Changing a minibinder's interface with a TfoX N-terminal domain protein

Target, a TfoX N-terminal domain-containing protein from Euzebya (possibly just one domain of it): MGEKGARLTADATARAEQLVEEWQPLGPVTSKKMFGGHGIFHDGSMFGMVDSKADVFLKARGEDSRVFEDAGSTKHGRMPYWSVPPTVADDEALLREWAQHAIDGIDR

Starting binder, 76 residues: MSFEDMSPAQKRAYLRVLEELEEIVERRGPRISRRAINKIEDKIDILYWALGGGDERIDERLDRLEARVERARRRR

Predicted structure:
Amino acid sequence: MGEKGARLTADATARAEQLVEEWQPLGPVTSKKMFGGHGIFHDGSMFGMVDSKADVFLKARGEDSRVFEDAGSTKHGRMPYWSVPPTVADDEALLREWAQHAIDGIDR
Amino acid sequence: MSFEDMSPAQKRAYLRVLEELEEIVERRGPRISRRAINKIEDKIDILYWALGGGDERIDERLDRLEARVERARRRR
């Protein structure tokens, strides 16, 4: 892995660890390293991901995706995971609210 | 990282997971519990993340599997 690739991987790992720590008020939040980044889980169900560029995506299906679409988020390929705009991603409290929205949708 | 960056061994491991999910969904059909559906959907999402866009036939398999699971979820 080249120097740029190794730095991006380390940034993604740091971001995932930061989010797990910051999102503990939402319940049992954990992360798991995967090919391509990190999956973020609440009580064993995946609701978020951090890709190799350290970009954050949150899960939303059906009506729940409206919040993301209205904010200009884009869907990650064929998955029900949506990008988080920089203004949200850089605001710890707002990002936590969006993460709670994703968690609320897990069993819907 | 992308499908093209993945080692042959990693590709085979993910493809084995895809095959296992296809069999589980086929055998259980309409009897898949809500909790099992959630876990299967998480694995499908991981497979899209790892394998998606790399091979048209794999993408078609994933799309078919997701559609079957989506129908099962709607019935629950």
């Amino acid at each position: 892995m080249g120097e740029k690739g190794a730095r991006l991987t380390a940034d993604a790992t740091a971001r995932a660890e930061q989010l797990v720590e910051e999102w503990q008020p939402l319940g049992p939040v954990t992360s798991k390293k995967m090919f391509g980044g990190h999956g973020i889980f609440h009580d064993g169900s995946m609701f978020g991901m951090v890709d190799s560029k350290a970009d954050v995506f949150l899960k939303a299906r059906g009506e729940d995706s409206r919040v993301f679409e209205d904010a200009g988020s884009t869907k990650h390929g064929r998955m029900p995971y949506w990008s988080v705009p920089p203004t949200v991603a850089d605001d710890e409290a707002l990002l936590r609210e969006w993460a709670q929205h994703a968690i609320d949708g897990i069993d819907r | 990282m992308s499908f093209e960056d993945m080692s042959p061994a990693q590709k085979r491991a993910y493809l084995r997971v895809l095959e296992e999910l296809e069999e589980i969904v086929e055998r259980r059909g309409p009897r898949i519990s809500r909790r099992a559906i959630n876990k299967i959907e998480d694995k499908i999402d991981i497979l899209y993340w790892a394998l998606g866009g790399g091979d048209e036939r794999i993408d078609e398999r994933l799309d078919r599997l997701e559609a079957r699971v989506e129908r099962a979820r709607r019935r629950r």

The site spans several strands and loops of the target. Its nonpolar part includes Met34, Met46 and Met49 on strands, with Phe35 and Met79 in loops, and its charged residues include Lys59, Arg61, Arg78 and Asp107. In the starting model, the binder's second helix lays Ile46 and Trp49 against the methionines, while the N-terminal loop and first helix gather around target Phe35. The third helix presents acidic side chains to the two target arginines.

All structures and changes in binding described here are computed, and none is measured. Each design alters the working design, meaning the best binder so far, and is compared with it.

1. With p.Arg34His, p.Asn38Ser and p.Asp63Glu, predicted affinity falls sharply, and the starting binder remains the working design. Binder Arg34 and Asn38 both hydrogen-bond to target Asp107 beforehand, and binder Asp63 forms a salt bridge with target Arg78. The variant cannot be placed reliably on the target, so there are no new contacts to inspect. Histidine and serine may be too short to reach Asp107, and glutamate carries its charge farther out than aspartate, but the damage cannot be assigned to any one change.

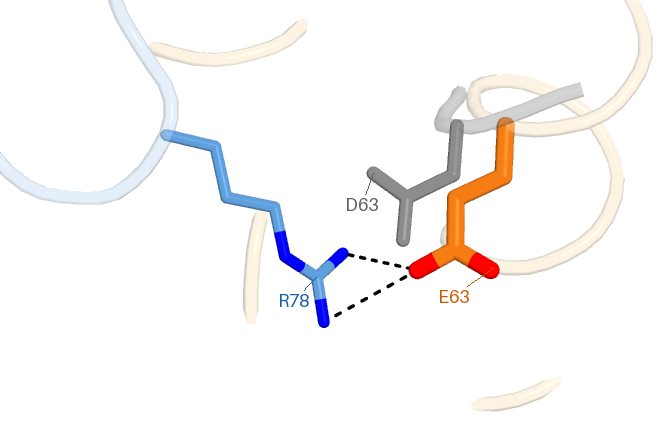
The p.Asp63Glu change beside target Arg78, with the old side chain in gray, the new one in orange and target residues in blue. In every panel, a dashed line is a polar contact in that particular model; only those that persist from model to model count as bonds in the text.

2. The change p.Tyr14Gly is predicted to destabilize the complex and is dropped. In the first helix, Tyr14 rests against target Phe35 and hydrogen-bonds to its backbone, whereas glycine hardly reaches it. Binder Ile46 picks up contact with Phe35, but binder Met1 loses it. The likely cost is the missing ring against this hydrophobic residue, perhaps compounded by glycine's poor helix propensity.

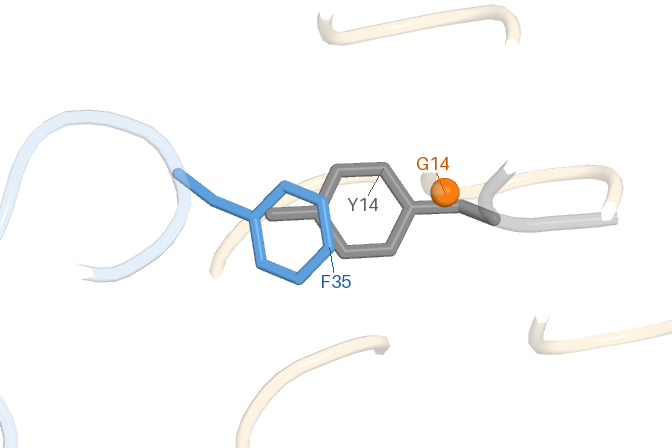
Binder position 14 and target Phe35, showing p.Tyr14Gly.

3. For p.Glu41Phe, the predicted effect is strongly negative, so the working design keeps its glutamate. Glu41, in the second helix, makes a salt bridge with target Arg61. With phenylalanine there, the model finds no dependable binding arrangement. A plausible reading is that a bulky, uncharged ring suits this polar spot poorly, although lost charge and added bulk cannot be told apart.

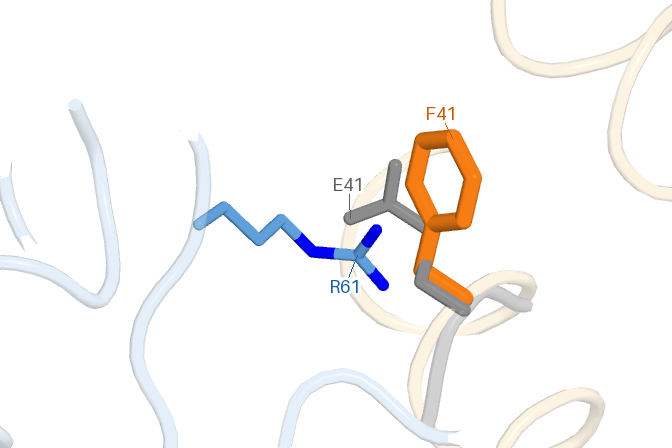
A close view of p.Glu41Phe with target Arg61.

4. With p.Glu70Arg, predicted affinity rises, and this becomes the working design. Glu70, in the third helix, only grazes target Arg61. Arginine lies against that residue and hydrogen-bonds to the backbone of target Arg108. Charge alone would argue against this change, since it brings two positive groups together, but the flat guanidinium groups of arginines can stack and also donate hydrogen bonds well. The new contacts apparently outweigh both the repulsion and the loss of binder Glu41's salt bridge to Arg61. Binder Arg73 also ceases to sit close to Arg61, which may help.

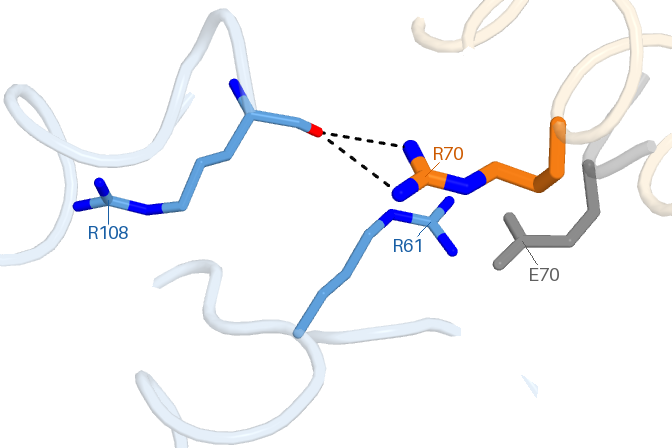
The p.Glu70Arg change, drawn with target Arg61 and Arg108.

5. Combining p.Asp45Arg, p.Asp63Ser and p.Glu66Tyr gives a design that scores far below the working design and is discarded. In the working design, binder Asp45, Asp63 and Glu66 pair with target Lys59, Arg78 and Arg61, respectively, and Asp45 also touches target Pro80 and Tyr81. No trustworthy pose emerges for the variant. Stripping these acids from a surface facing basic residues, and making one of them positive, probably spoils the charge match, though their separate contributions are unknown.

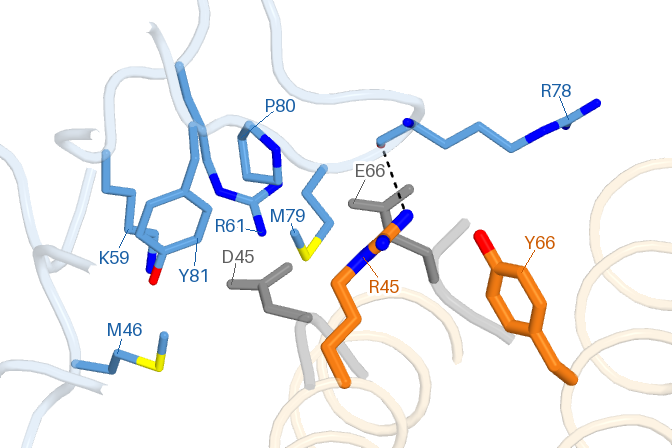
The changes p.Asp45Arg and p.Glu66Tyr among target residues including Lys59, Arg61, Pro80 and Tyr81.

6. When p.Tyr48Asp, p.Ala50Val and p.Glu66Asp go in together, predicted affinity decreases steeply, and none is kept. Binder Tyr48 lies against target Arg78 and Met79, but aspartate retains only Met79. Valine touches target Phe35 just as alanine does, while the shorter Asp66 gives up the salt bridge to target Arg61. Binder Trp49 also loses contact with target Gly36, Gly37 and His38 and now meets target His76. That disturbance of the tryptophan may matter as much as the direct losses, and a new salt bridge from binder Asp59 to target Arg78 does not rescue the design.

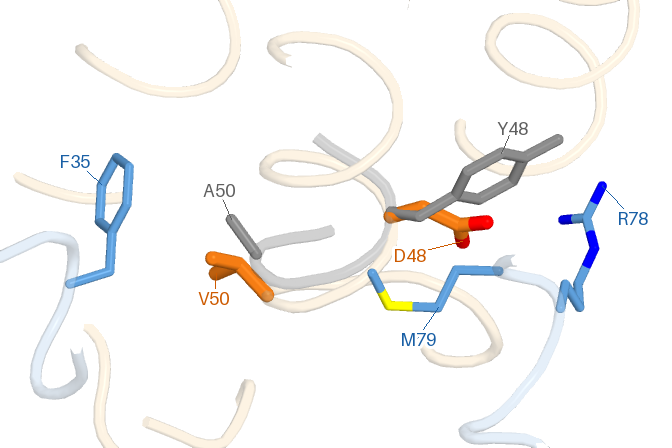
The changes p.Tyr48Asp and p.Ala50Val with target Phe35, Arg78 and Met79.

7. The set p.Met1Asp, p.Asp42Thr and p.Arg70Glu leaves predicted affinity about the same, so the working design stands. Position 1 lets go of target Phe35, and position 70 gives up the contacts arginine makes with target Arg61 and Arg108, while binder Glu41 regains its salt bridge to Arg61. Threonine at 42 keeps the aspartate's hydrogen bond to the backbone of target Met46 and gains contact with target Phe41. Since Arg70 is favorable when introduced alone, something here may offset its removal. Thr42 is a candidate, but this design does not isolate it.

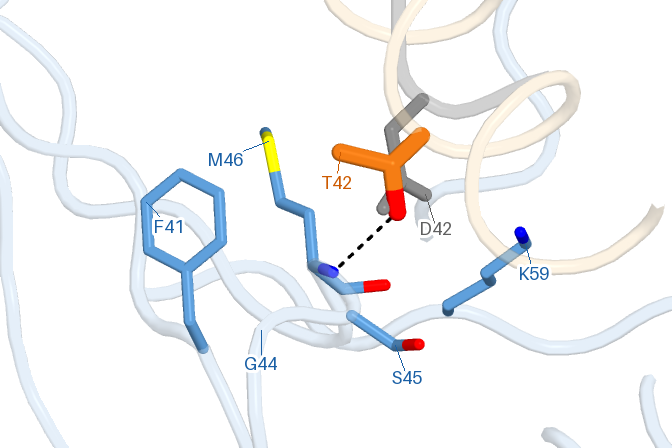
A close view of p.Asp42Thr with target Phe41, Ser45, Met46 and Lys59.

8. The change p.Arg70Lys is predicted to destabilize the complex substantially, and arginine stays. Lysine still puts a positive charge near target Arg61, but it neither rests against that residue nor hydrogen-bonds to the backbone of target Arg108. It seems to pay the electrostatic price without the compensation that a guanidinium group brings. Glutamate, which lacks those contacts too, at least avoids the repulsion. A swap that looks conservative can therefore remove exactly the chemistry a position uses.

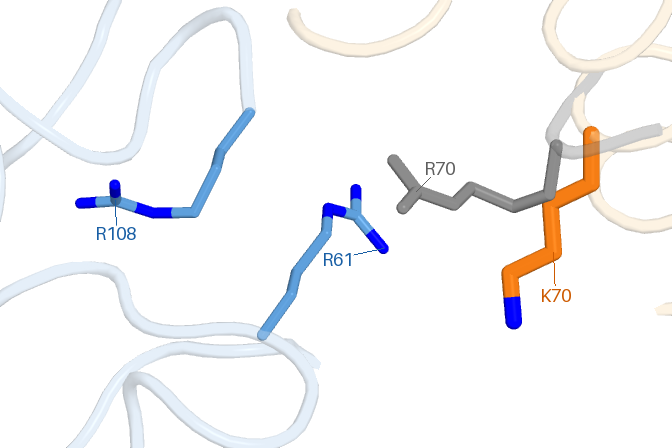
Target Arg61 and Arg108 beside the binder's p.Arg70Lys change.

9. With p.Ala50Glu, the predicted effect is negative, and the change is not carried forward. Ala50, in the second helix, sits against target Phe35. Glutamate keeps that contact and adds a hydrogen bond to the Phe35 backbone, while neighboring binder Trp49 loses touch with target His38. The extra bond evidently is not enough. Fitting a larger, charged side chain beside a hydrophobic ring may carry a desolvation cost or nudge the tryptophan out of place.

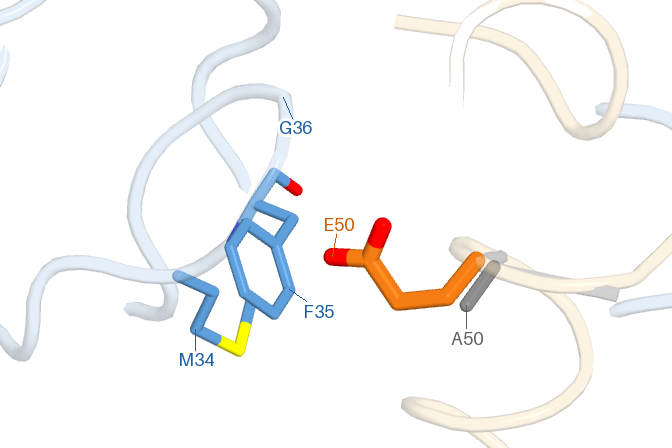
The p.Ala50Glu change next to target Met34, Phe35 and Gly36.

10. Introducing p.Gly52Gln increases predicted affinity, and the variant takes over as the working design. Gly52, in the loop after the second helix, has no lasting contact with the target. Glutamine hydrogen-bonds to target His76 and to the backbone of target Arg78, and elsewhere binder Glu41 gains a salt bridge with target Lys59. A long, neutral amide appears well suited to bridging the gap between these two loops, supplying polar partners without adding charge.

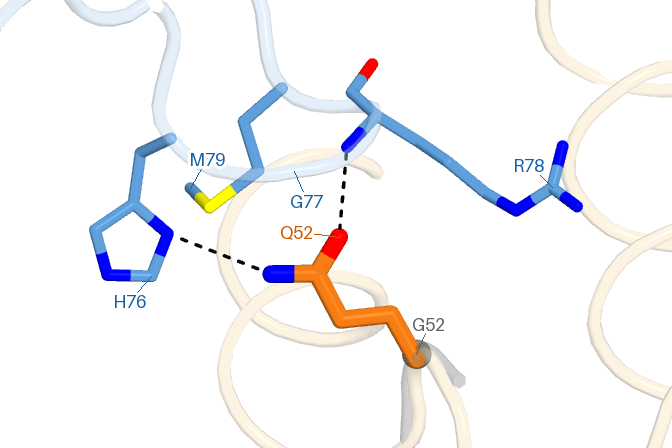
The p.Gly52Gln change and the target stretch from His76 to Met79.

11. With p.Met1Leu, p.Gln52Asn and p.Asp63Pro, predicted affinity falls a long way, leaving the working design as it is. None of the new residues holds a stable contact. The binder loses Met1's packing on target Phe35, Gln52's bonds to target His76 and Arg78, and Asp63's salt bridge to Arg78. Binder Arg70 also loses its bond to target Arg108. Asparagine is probably too short to stand in for glutamine, and proline may distort the third helix, but their effects are mixed together here.

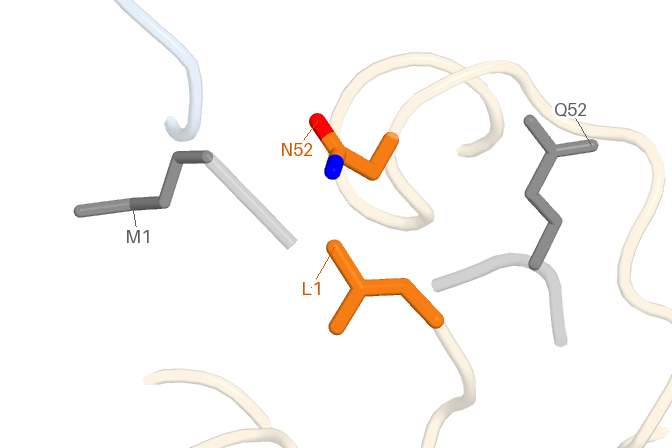
The changes p.Gln52Asn and p.Met1Leu, with the old binder laid onto the new pose and no target residue near enough to draw.

12. The design carrying p.Glu66Pro scores below the working design and is set aside. Glu66 forms a salt bridge with target Arg61, whereas proline makes no persistent contact. The whole binder shifts: its Met1 and Met6 leave target Phe35, its Ala13 arrives there, and its Asp42 replaces Glu41 as the partner of target Lys59. Proline lacks the backbone NH that a helix needs, so the penalty may come from distorting the third helix rather than simply from removing the charge.

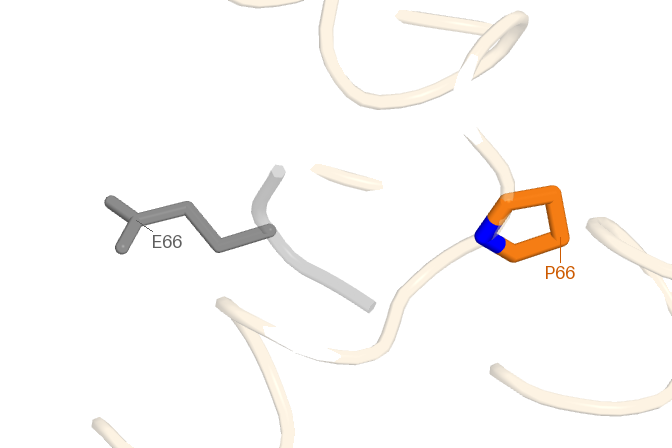
The p.Glu66Pro change, with the old binder superimposed on the new pose and no target residue close enough to show.

13. Together, p.Tyr48Phe, p.Asp63Leu and p.Arg70Lys have a strongly negative predicted effect and are rejected. The model can no longer settle on a convincing complex. The original binder residues supply packing on target Arg78 and Met79 (Tyr48), a salt bridge to Arg78 (Asp63), and contacts with target Arg61 and Arg108 (Arg70). Lys70 is already very unfavorable alone in design 8 and could account for the result, so this says little about phenylalanine at 48 or leucine at 63.

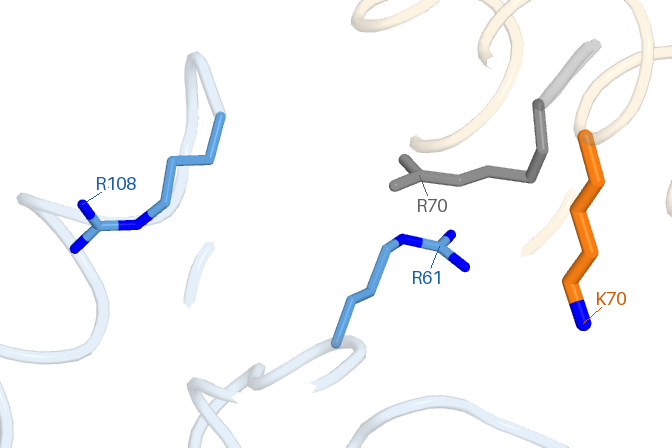
A close view of p.Arg70Lys with target Arg61 and Arg108.

14. With p.Gln10Glu, predicted affinity holds roughly steady, and the working design retains glutamine. In the first helix, Gln10 now only brushes target Phe35, while glutamate sits more closely against it. The two side chains have nearly the same shape, and the new charge finds no target partner, which may be why the closer contact brings no clear benefit.

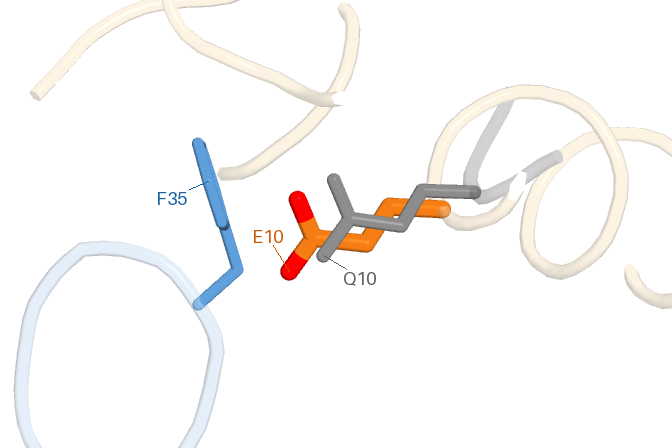
Target Phe35 beside the binder's p.Gln10Glu change.

15. The combination p.Ile32Leu, p.Asp42Thr and p.Tyr48Thr is predicted to stabilize the complex, and all three enter the working design. Loop position 32 makes no regular target contact with either side chain. Thr42 preserves the hydrogen bond to the backbone of target Met46, still rests on that residue, and adds contact with target Phe41. Thr48 touches target Arg78 and Met79 as tyrosine does, despite being much smaller. Between them, binder Ile46 trades target Met46 for target Phe35 and Phe41. Threonine's hydroxyl and methyl groups plausibly suit the partly nonpolar surroundings of position 42 better than a carboxylate does. That agrees with design 7, but the gain belongs to the three changes as a set.

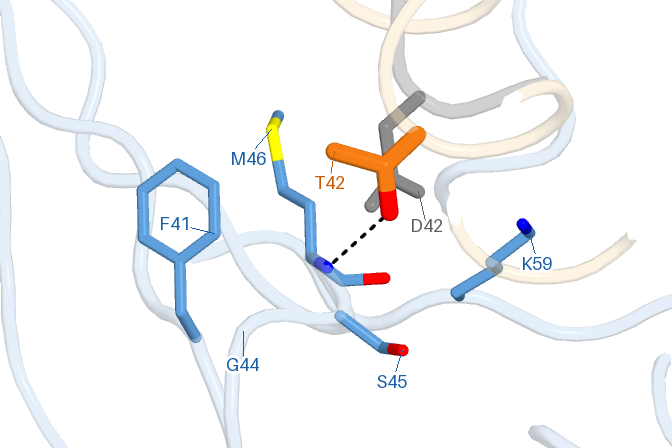
The p.Asp42Thr change among target residues including Phe41, Ser45 and Met46.

16. For p.Met6Leu, the predicted effect is neutral, so methionine remains. Met6, in the N-terminal loop, has by now lost its regular contact with target Phe35, and leucine restores one. Binder Met1, Tyr14, Ile46, Trp49 and Ala50 already surround that ring, so another nonpolar neighbor may have little to add.

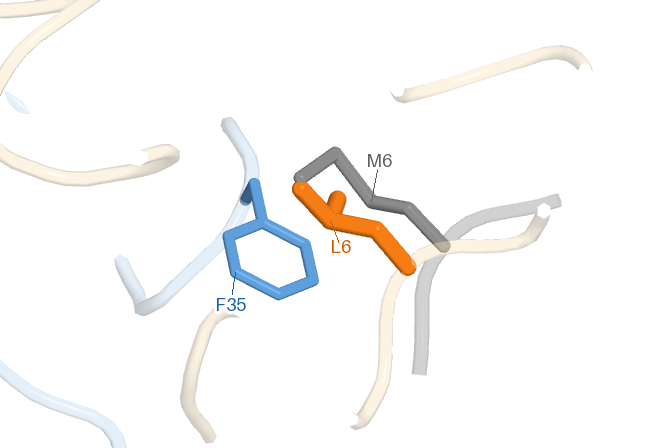
Binder position 6 and target Phe35, showing p.Met6Leu.

17. With p.Met1Tyr, the design scores about level with the working design and is not adopted. Methionine touches target Phe35, and tyrosine reaches both Phe35 and target Gly36. The wider contact makes no evident difference, perhaps because a residue at the very end of a chain is mobile and anchors little.

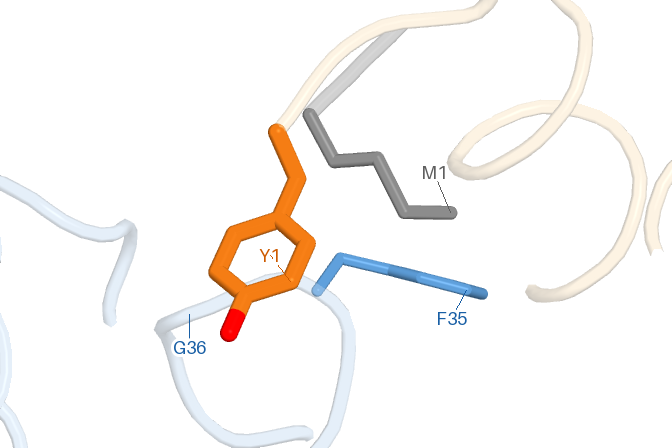
The p.Met1Tyr change with target Phe35 and Gly36.

18. Applying p.Met1Asn, p.Gln52Gly and p.Glu66Ala leaves predicted affinity essentially unchanged, and the working design stays. Position 1 leaves target Phe35, position 52 loses its hydrogen bonds to target His76 and Arg78, and position 66 loses its salt bridge to target Arg61. In return, binder Ser2 touches Phe35, binder Trp49 gains target Gly37, and binder Asp59 pairs with Arg78. These may compensate, though the contacts do not fully explain why Gln52 can be given up here. The tolerance of helix-friendly alanine at 66 supports a backbone explanation for design 12.

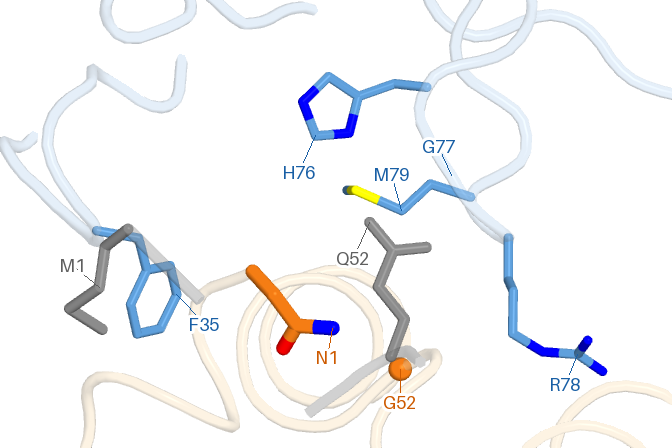
The changes p.Gln52Gly and p.Met1Asn with target Phe35 and His76 through Met79.

19. With p.Met1Asp, p.Tyr14His and p.Glu66Ala, the predicted effect is negligible, and the changes are not kept. Positions 1 and 66 again lose their contacts with target Phe35 and Arg61, respectively, while binder Glu41 takes up a salt bridge with Arg61. Histidine at 14 rests against Phe35 much as tyrosine does. Set beside the glycine in design 2, this suggests that position 14 benefits from a ring but need not be tyrosine.

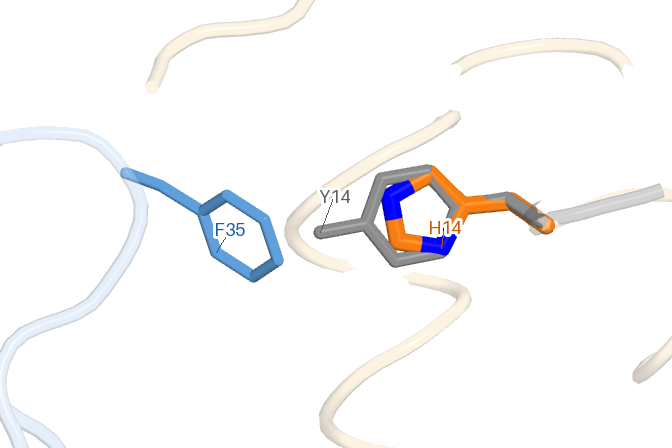
A close view of p.Tyr14His with target Phe35.

The best binder overall is design 15, which carries p.Ile32Leu, p.Asp42Thr, p.Tyr48Thr, p.Gly52Gln and p.Glu70Arg. Its predicted affinity is far above that of the starting binder, and its interface is modelled with confidence.

Final sequence: MSFEDMSPAQKRAYLRVLEELEEIVERRGPRLSRRAINKIETKIDILTWALQGGDERIDERLDRLEARVRRARRRR

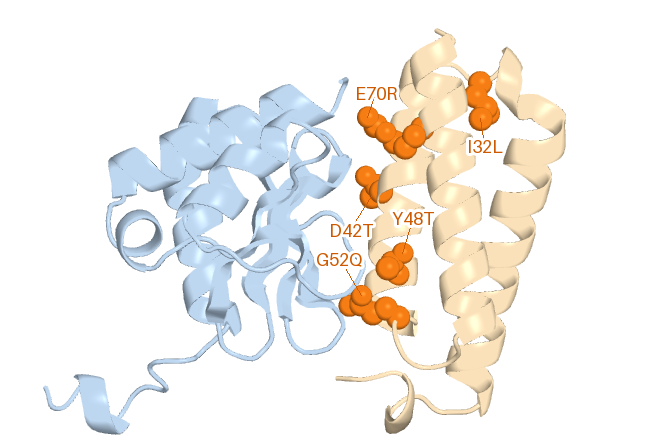
The whole final complex, with the target in pale blue, the binder in pale orange and side chains that differ from the start as orange spheres.

The predictions favor a nonpolar center on the binder's second helix. Ile46 and Trp49 cover target Met34 and Phe35, with the tryptophan also reaching target Met46, Met49 and Met79. Neither is varied, so their importance is inferred from contacts. Around target Phe35, the models prefer a ring at binder position 14 to glycine, and alanine at 50 to glutamate, while extra packing from positions 1, 6 and 10 brings no clear gain. Threonines at 42 and 48 are favored as part of a set with Leu32.

At the edges, the predictions favor side chains with the length and hydrogen-bonding groups to reach the target's backbone: glutamine at 52 for the loop holding target His76 and Arg78, and arginine at 70 beside target Arg61 and Arg108. Each helps alone, although each can be lost without a net penalty in certain combinations. Binder Asp45 and Asp63 match target Lys59 and Arg78, and binder Arg34 and Asn38 meet target Asp107. Every design replacing any of these is predicted to bind much more weakly, but always with other changes present. The salt bridge from binder Glu66 looks more dispensable. The clearest things to avoid, going by the predictions, are lysine at 70, phenylalanine at 41, proline at 66, glycine at 14 and glutamate at 50.